How does a small protein grip a surface that is mostly charged? The site in question, on a nucleoside deaminase from Cereibacter sphaeroides, offered a largely helical stretch rich in aspartate and glutamate, with arginines around it and a few nonpolar side chains in between. A binder had to cover the greasy parts while finding acceptable neighbors for the charges.

The target sequence was: MTGENEIESHLMRELISKARVASGEAGKAGIAAALIRDGQIVAEGANHVHLAPDPTQHAEIVALGRAAAALGRADLSDCVLMSTLQPCEMCLAAARFAGVRRIVFAARQENVAAKYFVFPRLTLEDFQRAGPGFEAVGGVCEAEVLDLYVDGRE

We started from this 91-residue minibinder: GKRNKDLNSLIQLLTIMKNMMKNGMSDDDAEALANHTIKRMKKFFKEYGGDDDFKYLKDLLKSAVAKYKKGGDDSYADDLDAMIAFLEKLK

The predicted pose of the binder on its target:
């Protein structure tokens, strides 16, 4: 318990550092995500929506695809999805399709600009109750990144 | 314009900090959020002018965090409300 939180907090701070670098670059959003397996990063993603362009290439989607390629399989049930921002509805569903059972994130839906979530009446808890269960831990290092997401302009 | 959007971001950060403090936030988290807010205020006043305003707001935010960490009452909220009111007047 405590050791897992310390490892995840350490990795989250590294991810937050990458989100801040991305937020300073033209055409990028300051969101970073990673797939973690056995306490180690398997793959990382940054928002590629404007770079591709592709409206679905959120940081989490990019990370999921890269992890599947790196592991040579579509099944990511042994991975943790980590993101500097609570995964939106699309990314949450994508992670669940990949079999991800644990999701760790920093900035929570209630503390960020409304634009990041297209179904604002659906909470994370609604998704947890709507199907097979999964674990979600939010607020991890949230104070260290929240300023990026309060106005939705990163 | 951009200046008012930047002011609104600062106001929103302070509003969220006040709410998180009322709901119980750790001292380390309070310091971290305050430090990032100070960096954003510094950038704003460097871009738009107002070094005295920045110093006043920075000192007031540090006071709010110190009052919050000391505990015992909600006086930190008065400092944050004063900051919000000050920023609203700059619009």
């Amino acid at each position: 318990m405590t050791g897992e939180n310390e490892i995840e907090s350490h990795l989250m701070r590294e991810l937050i550092s990458k989100a801040r670098v991305a937020s300073g670059e033209a055409g990028k959003a300051g969101i970073a995500a990673a797939l973690i397996r056995d306490g180690q990063i398997v793959a990382e993603g940054a928002n590629h929506v404007h770079l591709a362009p592709d409206p679905t290439q959120h940081a989490e989607i990019v990370a999921l695809g890269r992890a599947a390629a790196a592991l040579g399989r579509a099944d990511l049930s042994d991975c943790v999805l980590m993101s500097t921002l609570q995964p939106c509805e699309m990314c949450l569903a994508a992670a669940r399709f990949a079999g991800v059972r644990r999701i760790v994130f920093a900035a929570r839906q209630e503390n960020v600009a409304a634009k990041y979530f297209v179904f604002p009446r659906l909470t994370l808890e609604d998704f947890q109750r709507a199907g097979p269960g999964f674990e979600a831990v939010g607020g991890v290092c949230e104070a260290e990144v929240l300023d990026l997401y309060v106005d939705g302009r990163e | 314009g951009k200046r008012n959007k930047d002011l609104n971001s600062l106001i929103q950060l302070l509003t969220i900090m006040k709410n998180m403090m009322k709901n119980g936030m750790s001292d380390d988290d309070a310091e971290a959020l305050a430090n990032h807010t100070i960096k954003r205020m510094k950038k704003f006043f460097k871009e738009y002018g107002g070094d005295d305003d920045f110093k006043y707001l920075k000192d007031l935010l540090k006071s709010a965090v110190a009052k919050y960490k000391k505990g015992g009452d909600d006086s930190y909220a008065d400092d944050l409300d004063a900051m919000i009111a000050f920023l609203e007047k700059l619009k």

Every structure here came from a model, and every effect on binding was predicted from those structures rather than measured.

The binder presented two helices. On the first, D6 and S9 met the target's D151 and R153, while Q12, L13 and I16 gathered around its V150. On the second, D29, L33, H36 and R40 ran along the target from A143 to D151. Each candidate was built from the current lead and compared with it.

## Candidate 1

We began with S9E. The binder's serine had rested against the target's D151, hydrogen bonding to both it and R153. The result was a large predicted loss, and the model could no longer place the binder reliably. A longer, negative side chain probably crowded D151 and was repelled by it.

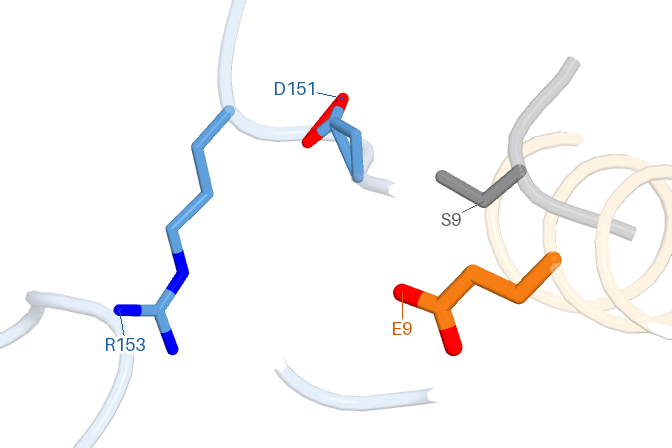
S9E is shown near target D151 and R153, with the old side chain gray, the new one orange and target residues blue. Throughout, dashed lines are the polar contacts of just the one model drawn; the text goes by what most predictions agree on, which may be fewer bonds.

## Candidate 2

D28R changed a second-helix residue that had no consistent contact with the target. It was predicted to be helpful and became the current lead. Curiously, the arginine lay near the target's R13, a like charge, which hardly explained a gain. Elsewhere, binder I16 picked up target L146, binder L33 settled against A143, and binder D29 approached E144. Perhaps a more positive binder suited this acidic site overall.

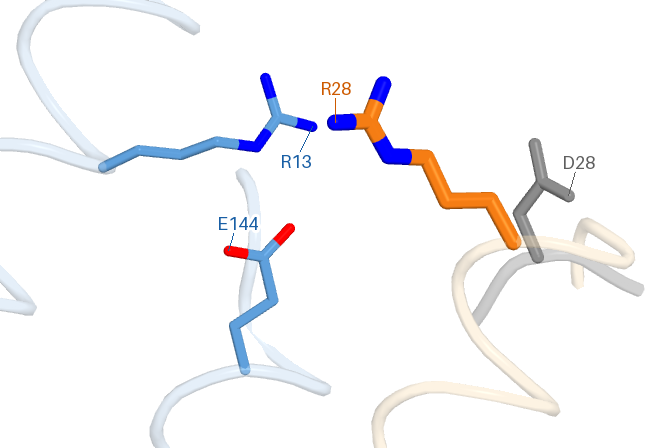
D28R is shown with target R13 and E144.

## Candidate 3

Next came L33F, at the leucine lying against the target's A143. This brought a large predicted loss, with no dependable docking arrangement. The rigid aromatic ring may have been too bulky to fit between the helices.

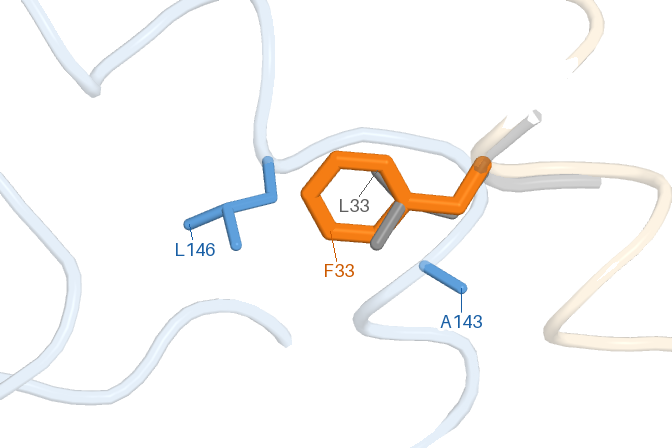
L33F is shown with target A143 and L146.

## Candidate 4

R28E reversed the charge of the arginine near the target's R13. The mutation was predicted to be harmful. The glutamate only grazed R13, forming no salt bridge, and binder D29 moved away from E144. Relieving like-charge pairs had bought nothing, which suggested that overall charge mattered more here.

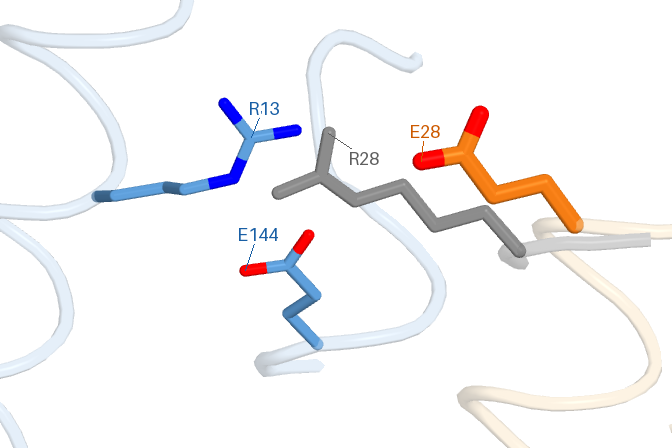
R28E is shown with target R13 and E144.

## Candidate 5

In K2P+Q12K, the binder's K2 had just brushed the target's R153, and Q12 had leaned on V150. Together they gave a predicted gain, and both were carried into the current lead. P2 made no lasting contact. K12 kept the packing on V150 and added hydrogen bonds to the target backbone at V112 and V150, while binder M20 gained contact with E142. Lysine's ability to reach backbone carbonyls offered a plausible reason, although neither mutation was tested alone.

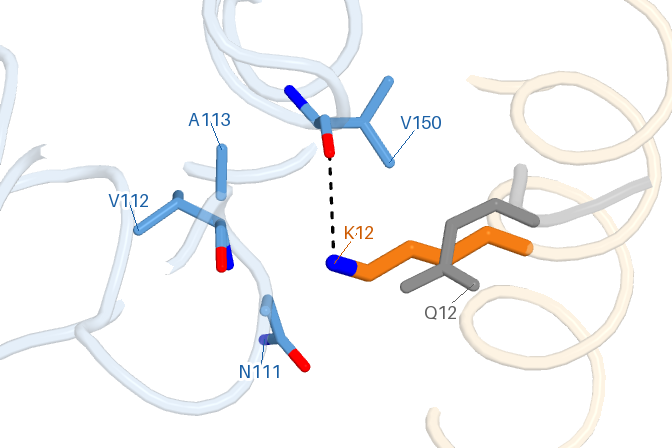
Q12K is shown with target N111, V112, A113 and V150.

## Candidate 6

D6E lengthened an aspartate that formed a salt bridge with the target's R153 and sat near D151. For one added methylene, the predicted loss was large. Glutamate kept both relationships, though binder M20 lost E142. The local contacts did not account for a loss this size.

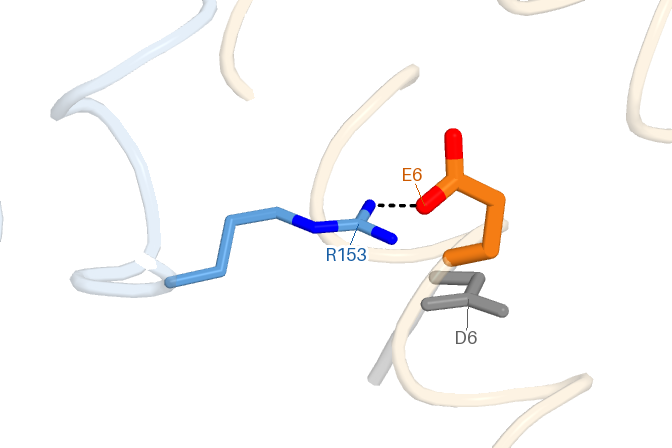
D6E is shown with target R153.

## Candidate 7

L33I+R40F altered two second-helix positions. L33 had touched the target's A143. R40 had formed a salt bridge with D151 and a hydrogen bond to the backbone of D147, close to R153. The pair was predicted to be harmful. I33 still met A143, joined by binder A32, but F40 found no stable partner. Losing the arginine's polar bonds was a likely cost, though the isoleucine could have contributed.

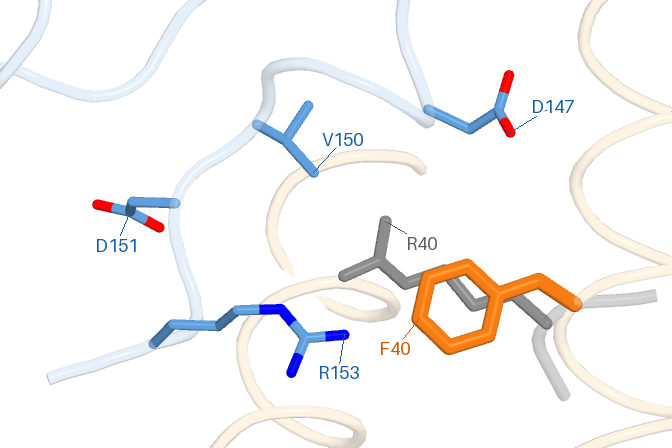
R40F is shown with target D147, V150, D151 and R153.

## Candidate 8

L13G+L33N replaced two leucines, the first nestled against the target's L146, D147 and V150, the second against A143. A large predicted loss followed, and the binder's placement became uncertain. Nonpolar packing had presumably been stripped from both helices at once, and glycine may also have loosened the first helix.

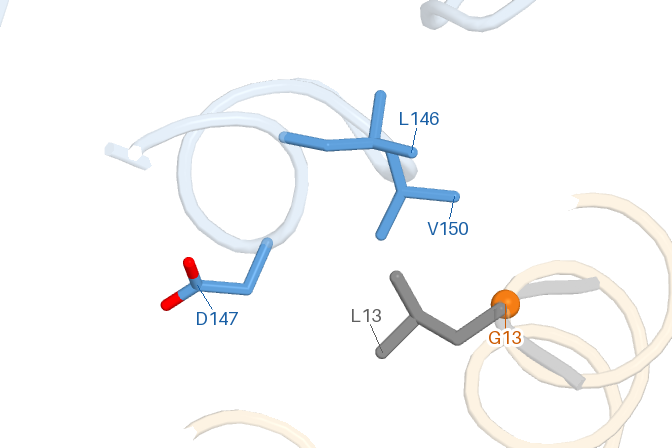
L13G, laid onto the earlier design's pose, is shown with target L146, D147 and V150.

## Candidate 9

H36S shortened a histidine that hydrogen bonded to the target's R20 and the backbone of E144, and lay against E144 and D147. The swap was predicted to be harmless, but with no gain the current lead kept its histidine. Serine retained only the contact with D147, a residue that binder L13 stopped touching. Apparently the histidine's bonds added little, perhaps because water could replace them.

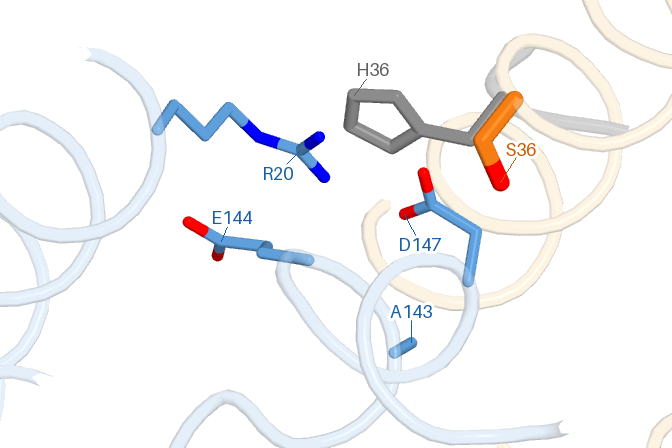
H36S is shown with target R20, A143, E144 and D147.

## Candidate 10

With R40D, we returned to the arginine that held the target's D151 and the backbone of D147. The predicted loss was large. Both bonds vanished, leaving an aspartate beside D147. Attraction had likely turned into repulsion, which would explain why this fared worse than the candidate carrying a neutral phenylalanine here.

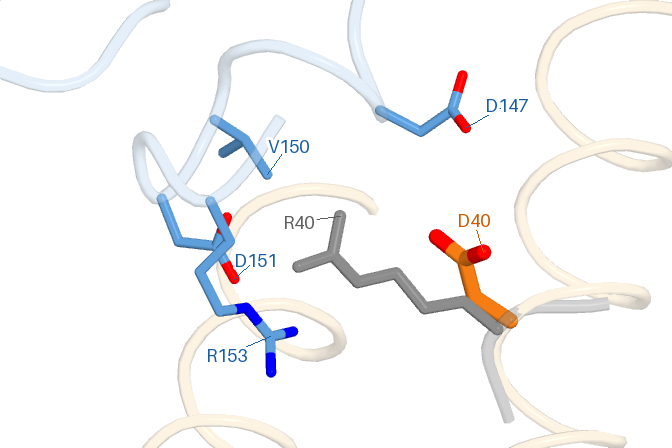
R40D is shown with target D147, V150, D151 and R153.

## Candidate 11

S9A removed the hydroxyl from a serine that, in the current lead, touched and hydrogen bonded to the target's D151. Here we saw a predicted gain, and alanine joined the current lead. It kept the packing against D151 without the hydrogen bond. Alanine favors helices and is easier to bury than serine, so with S9E in mind, the position seemed to need something small and uncharged.

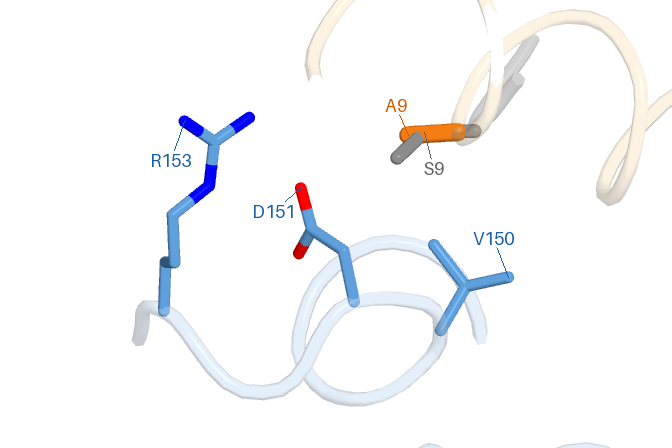
S9A is shown with target V150, D151 and R153.

## Candidate 12

L33M put methionine in place of the leucine on the target's A143. The prediction was essentially unchanged, and leucine stayed. Methionine made the same contact, probably because a flexible nonpolar chain of similar size could fill the same space.

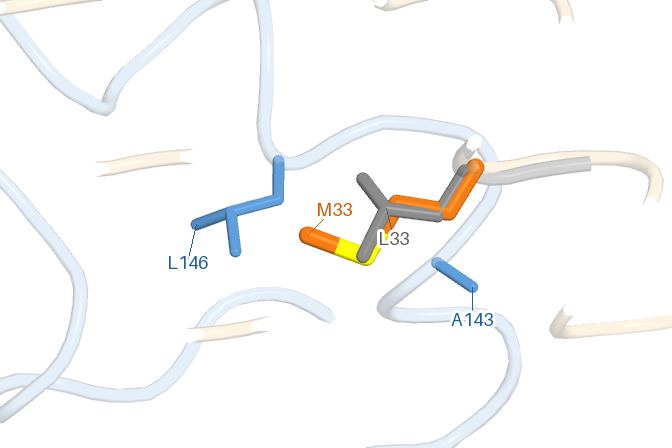
L33M is shown with target A143 and L146.

## Candidate 13

L33N, now by itself, changed that same leucine facing the target's A143. It was predicted to be very harmful. Asparagine scarcely reached A143, and its amide was likely a poor match for a nonpolar surface. This mutation alone could therefore cause a loss as severe in kind as that of L13G+L33N.

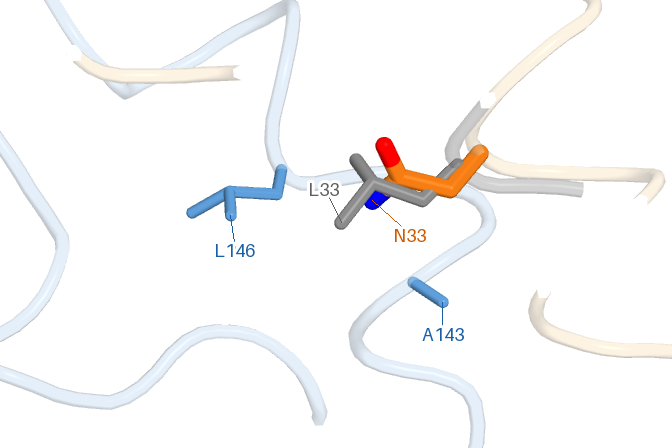
L33N is shown with target A143 and L146.

## Candidate 14

L33A trimmed the leucine against the target's A143 to a methyl group. This produced a predicted loss, milder than with asparagine. Alanine made only glancing contact with A143, and binder K12 lost its bond to the V112 backbone. Leaving a gap appeared to cost less than inserting a polar group.

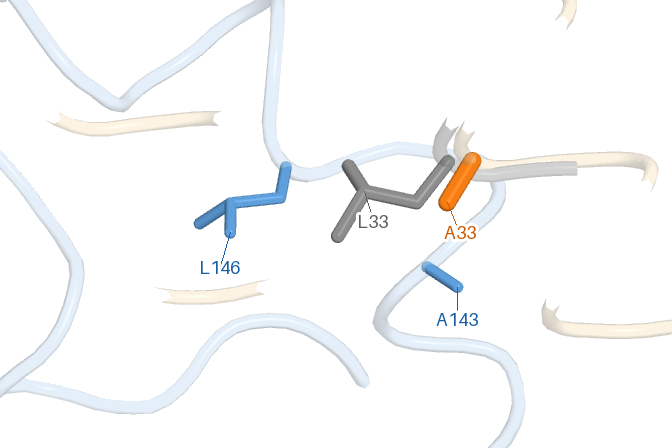
L33A is shown with target A143 and L146.

## Candidate 15

K18R+R28D combined a change at K18, which had no regular target partner, with a return to aspartate at the position near the target's R13. The combination was predicted to be harmful. Neither new residue engaged the target consistently. The result agreed with the earlier preference for arginine over acids at position 28, although K18R was never tested separately.

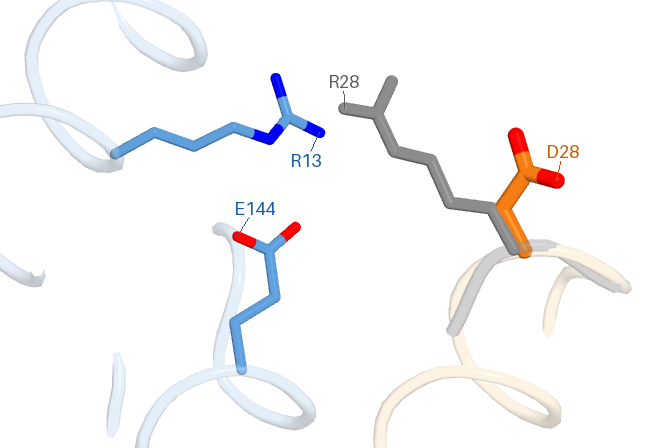
R28D is shown with target R13 and E144.

## Candidate 16

L13N+I16V changed neighbors on the first helix. L13 had covered the target's L146, D147 and V150, and I16 had met N111 and L146. The outcome was a large predicted loss, without a trustworthy bound structure. One residue became polar and the other smaller, probably weakening their shared cover of L146, but their effects could not be separated.

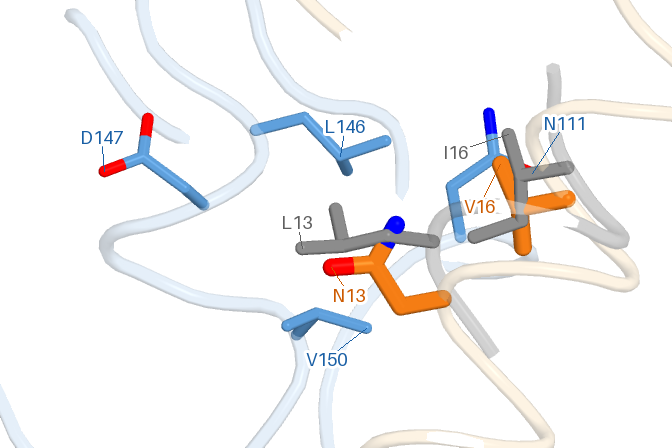
L13N+I16V is shown with target N111, L146, D147 and V150.

## Candidate 17

L13Q+R40N placed amides at the leucine on the target's L146, D147 and V150 and at the arginine bonded to D151 and D147. This pair was predicted to be severely harmful, and no convincing binding mode emerged. Removing a nonpolar contact and a salt bridge together was the likely cause, in unknown proportions.

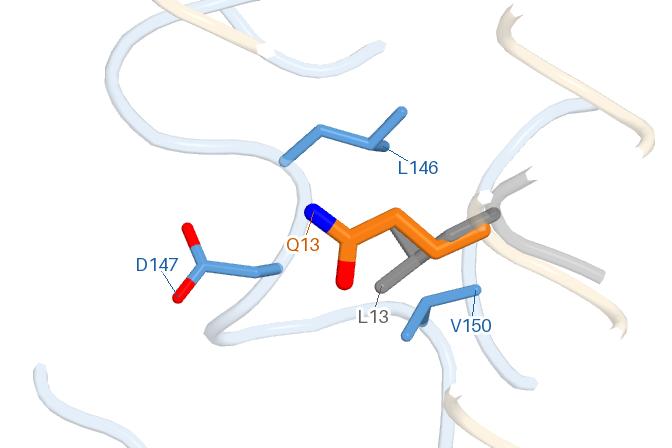
L13Q is shown with target L146, D147 and V150.

## Candidate 18

L13I exchanged the leucine on the target's L146, D147 and V150 for its isomer. It registered as a predicted loss. Isoleucine kept D147 and V150 but missed L146, which binder L33 now touched. Branching closer to the backbone probably shortened its useful reach, so shape seemed to matter as well as hydrophobicity.

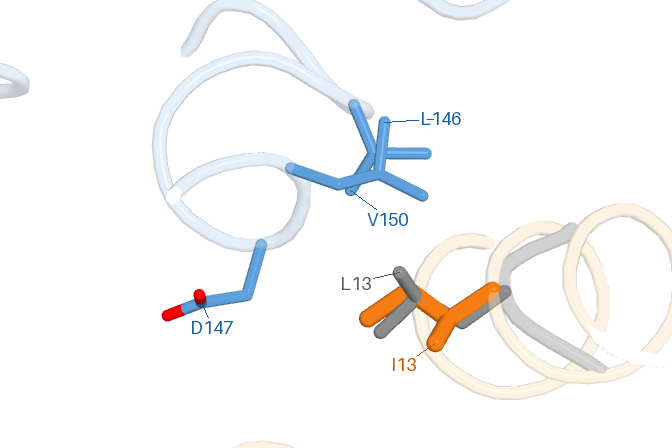
L13I is shown with target L146, D147 and V150.

## What this target wants

The best design was candidate 11, carrying K2P+S9A+Q12K+D28R. It showed a large predicted gain over the start, with a confidently modelled interface.

Its sequence was: GPRNKDLNALIKLLTIMKNMMKNGMSDRDAEALANHTIKRMKKFFKEYGGDDDFKYLKDLLKSAVAKYKKGGDDSYADDLDAMIAFLEKLK

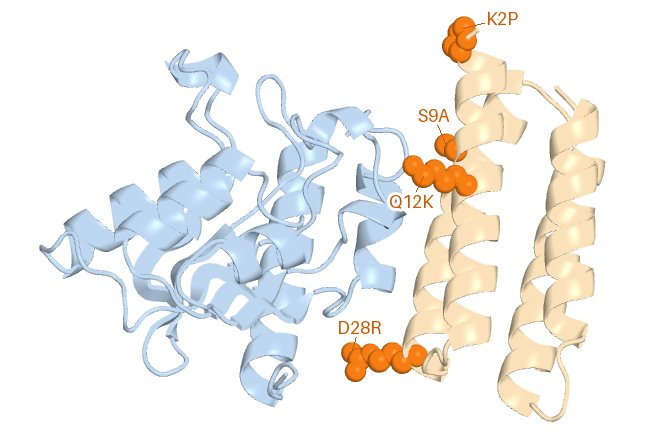
The final complex is shown with the target pale blue, the binder pale orange and the side chains that differ from the start as orange spheres.

The predictions favored a nonpolar center: leucine at binder position 13 over the target's L146 and V150, and leucine or methionine at 33 against A143. I16 supported this patch, though its contribution was never isolated.

Around that center, they favored arginine at binder position 40 for the target's D151, the shorter aspartate at 6 for R153, and alanine at 9. Lysine at 12, introduced together with proline at 2, reached the target backbone. Arginine beat acids at 28 for reasons the contacts left unclear, while position 36 tolerated serine.

The choices to avoid, by these predictions, were acids at binder positions 9, 28 and 40, glutamate at 6, and polar, undersized or differently shaped replacements for the central leucines, apart from methionine at 33.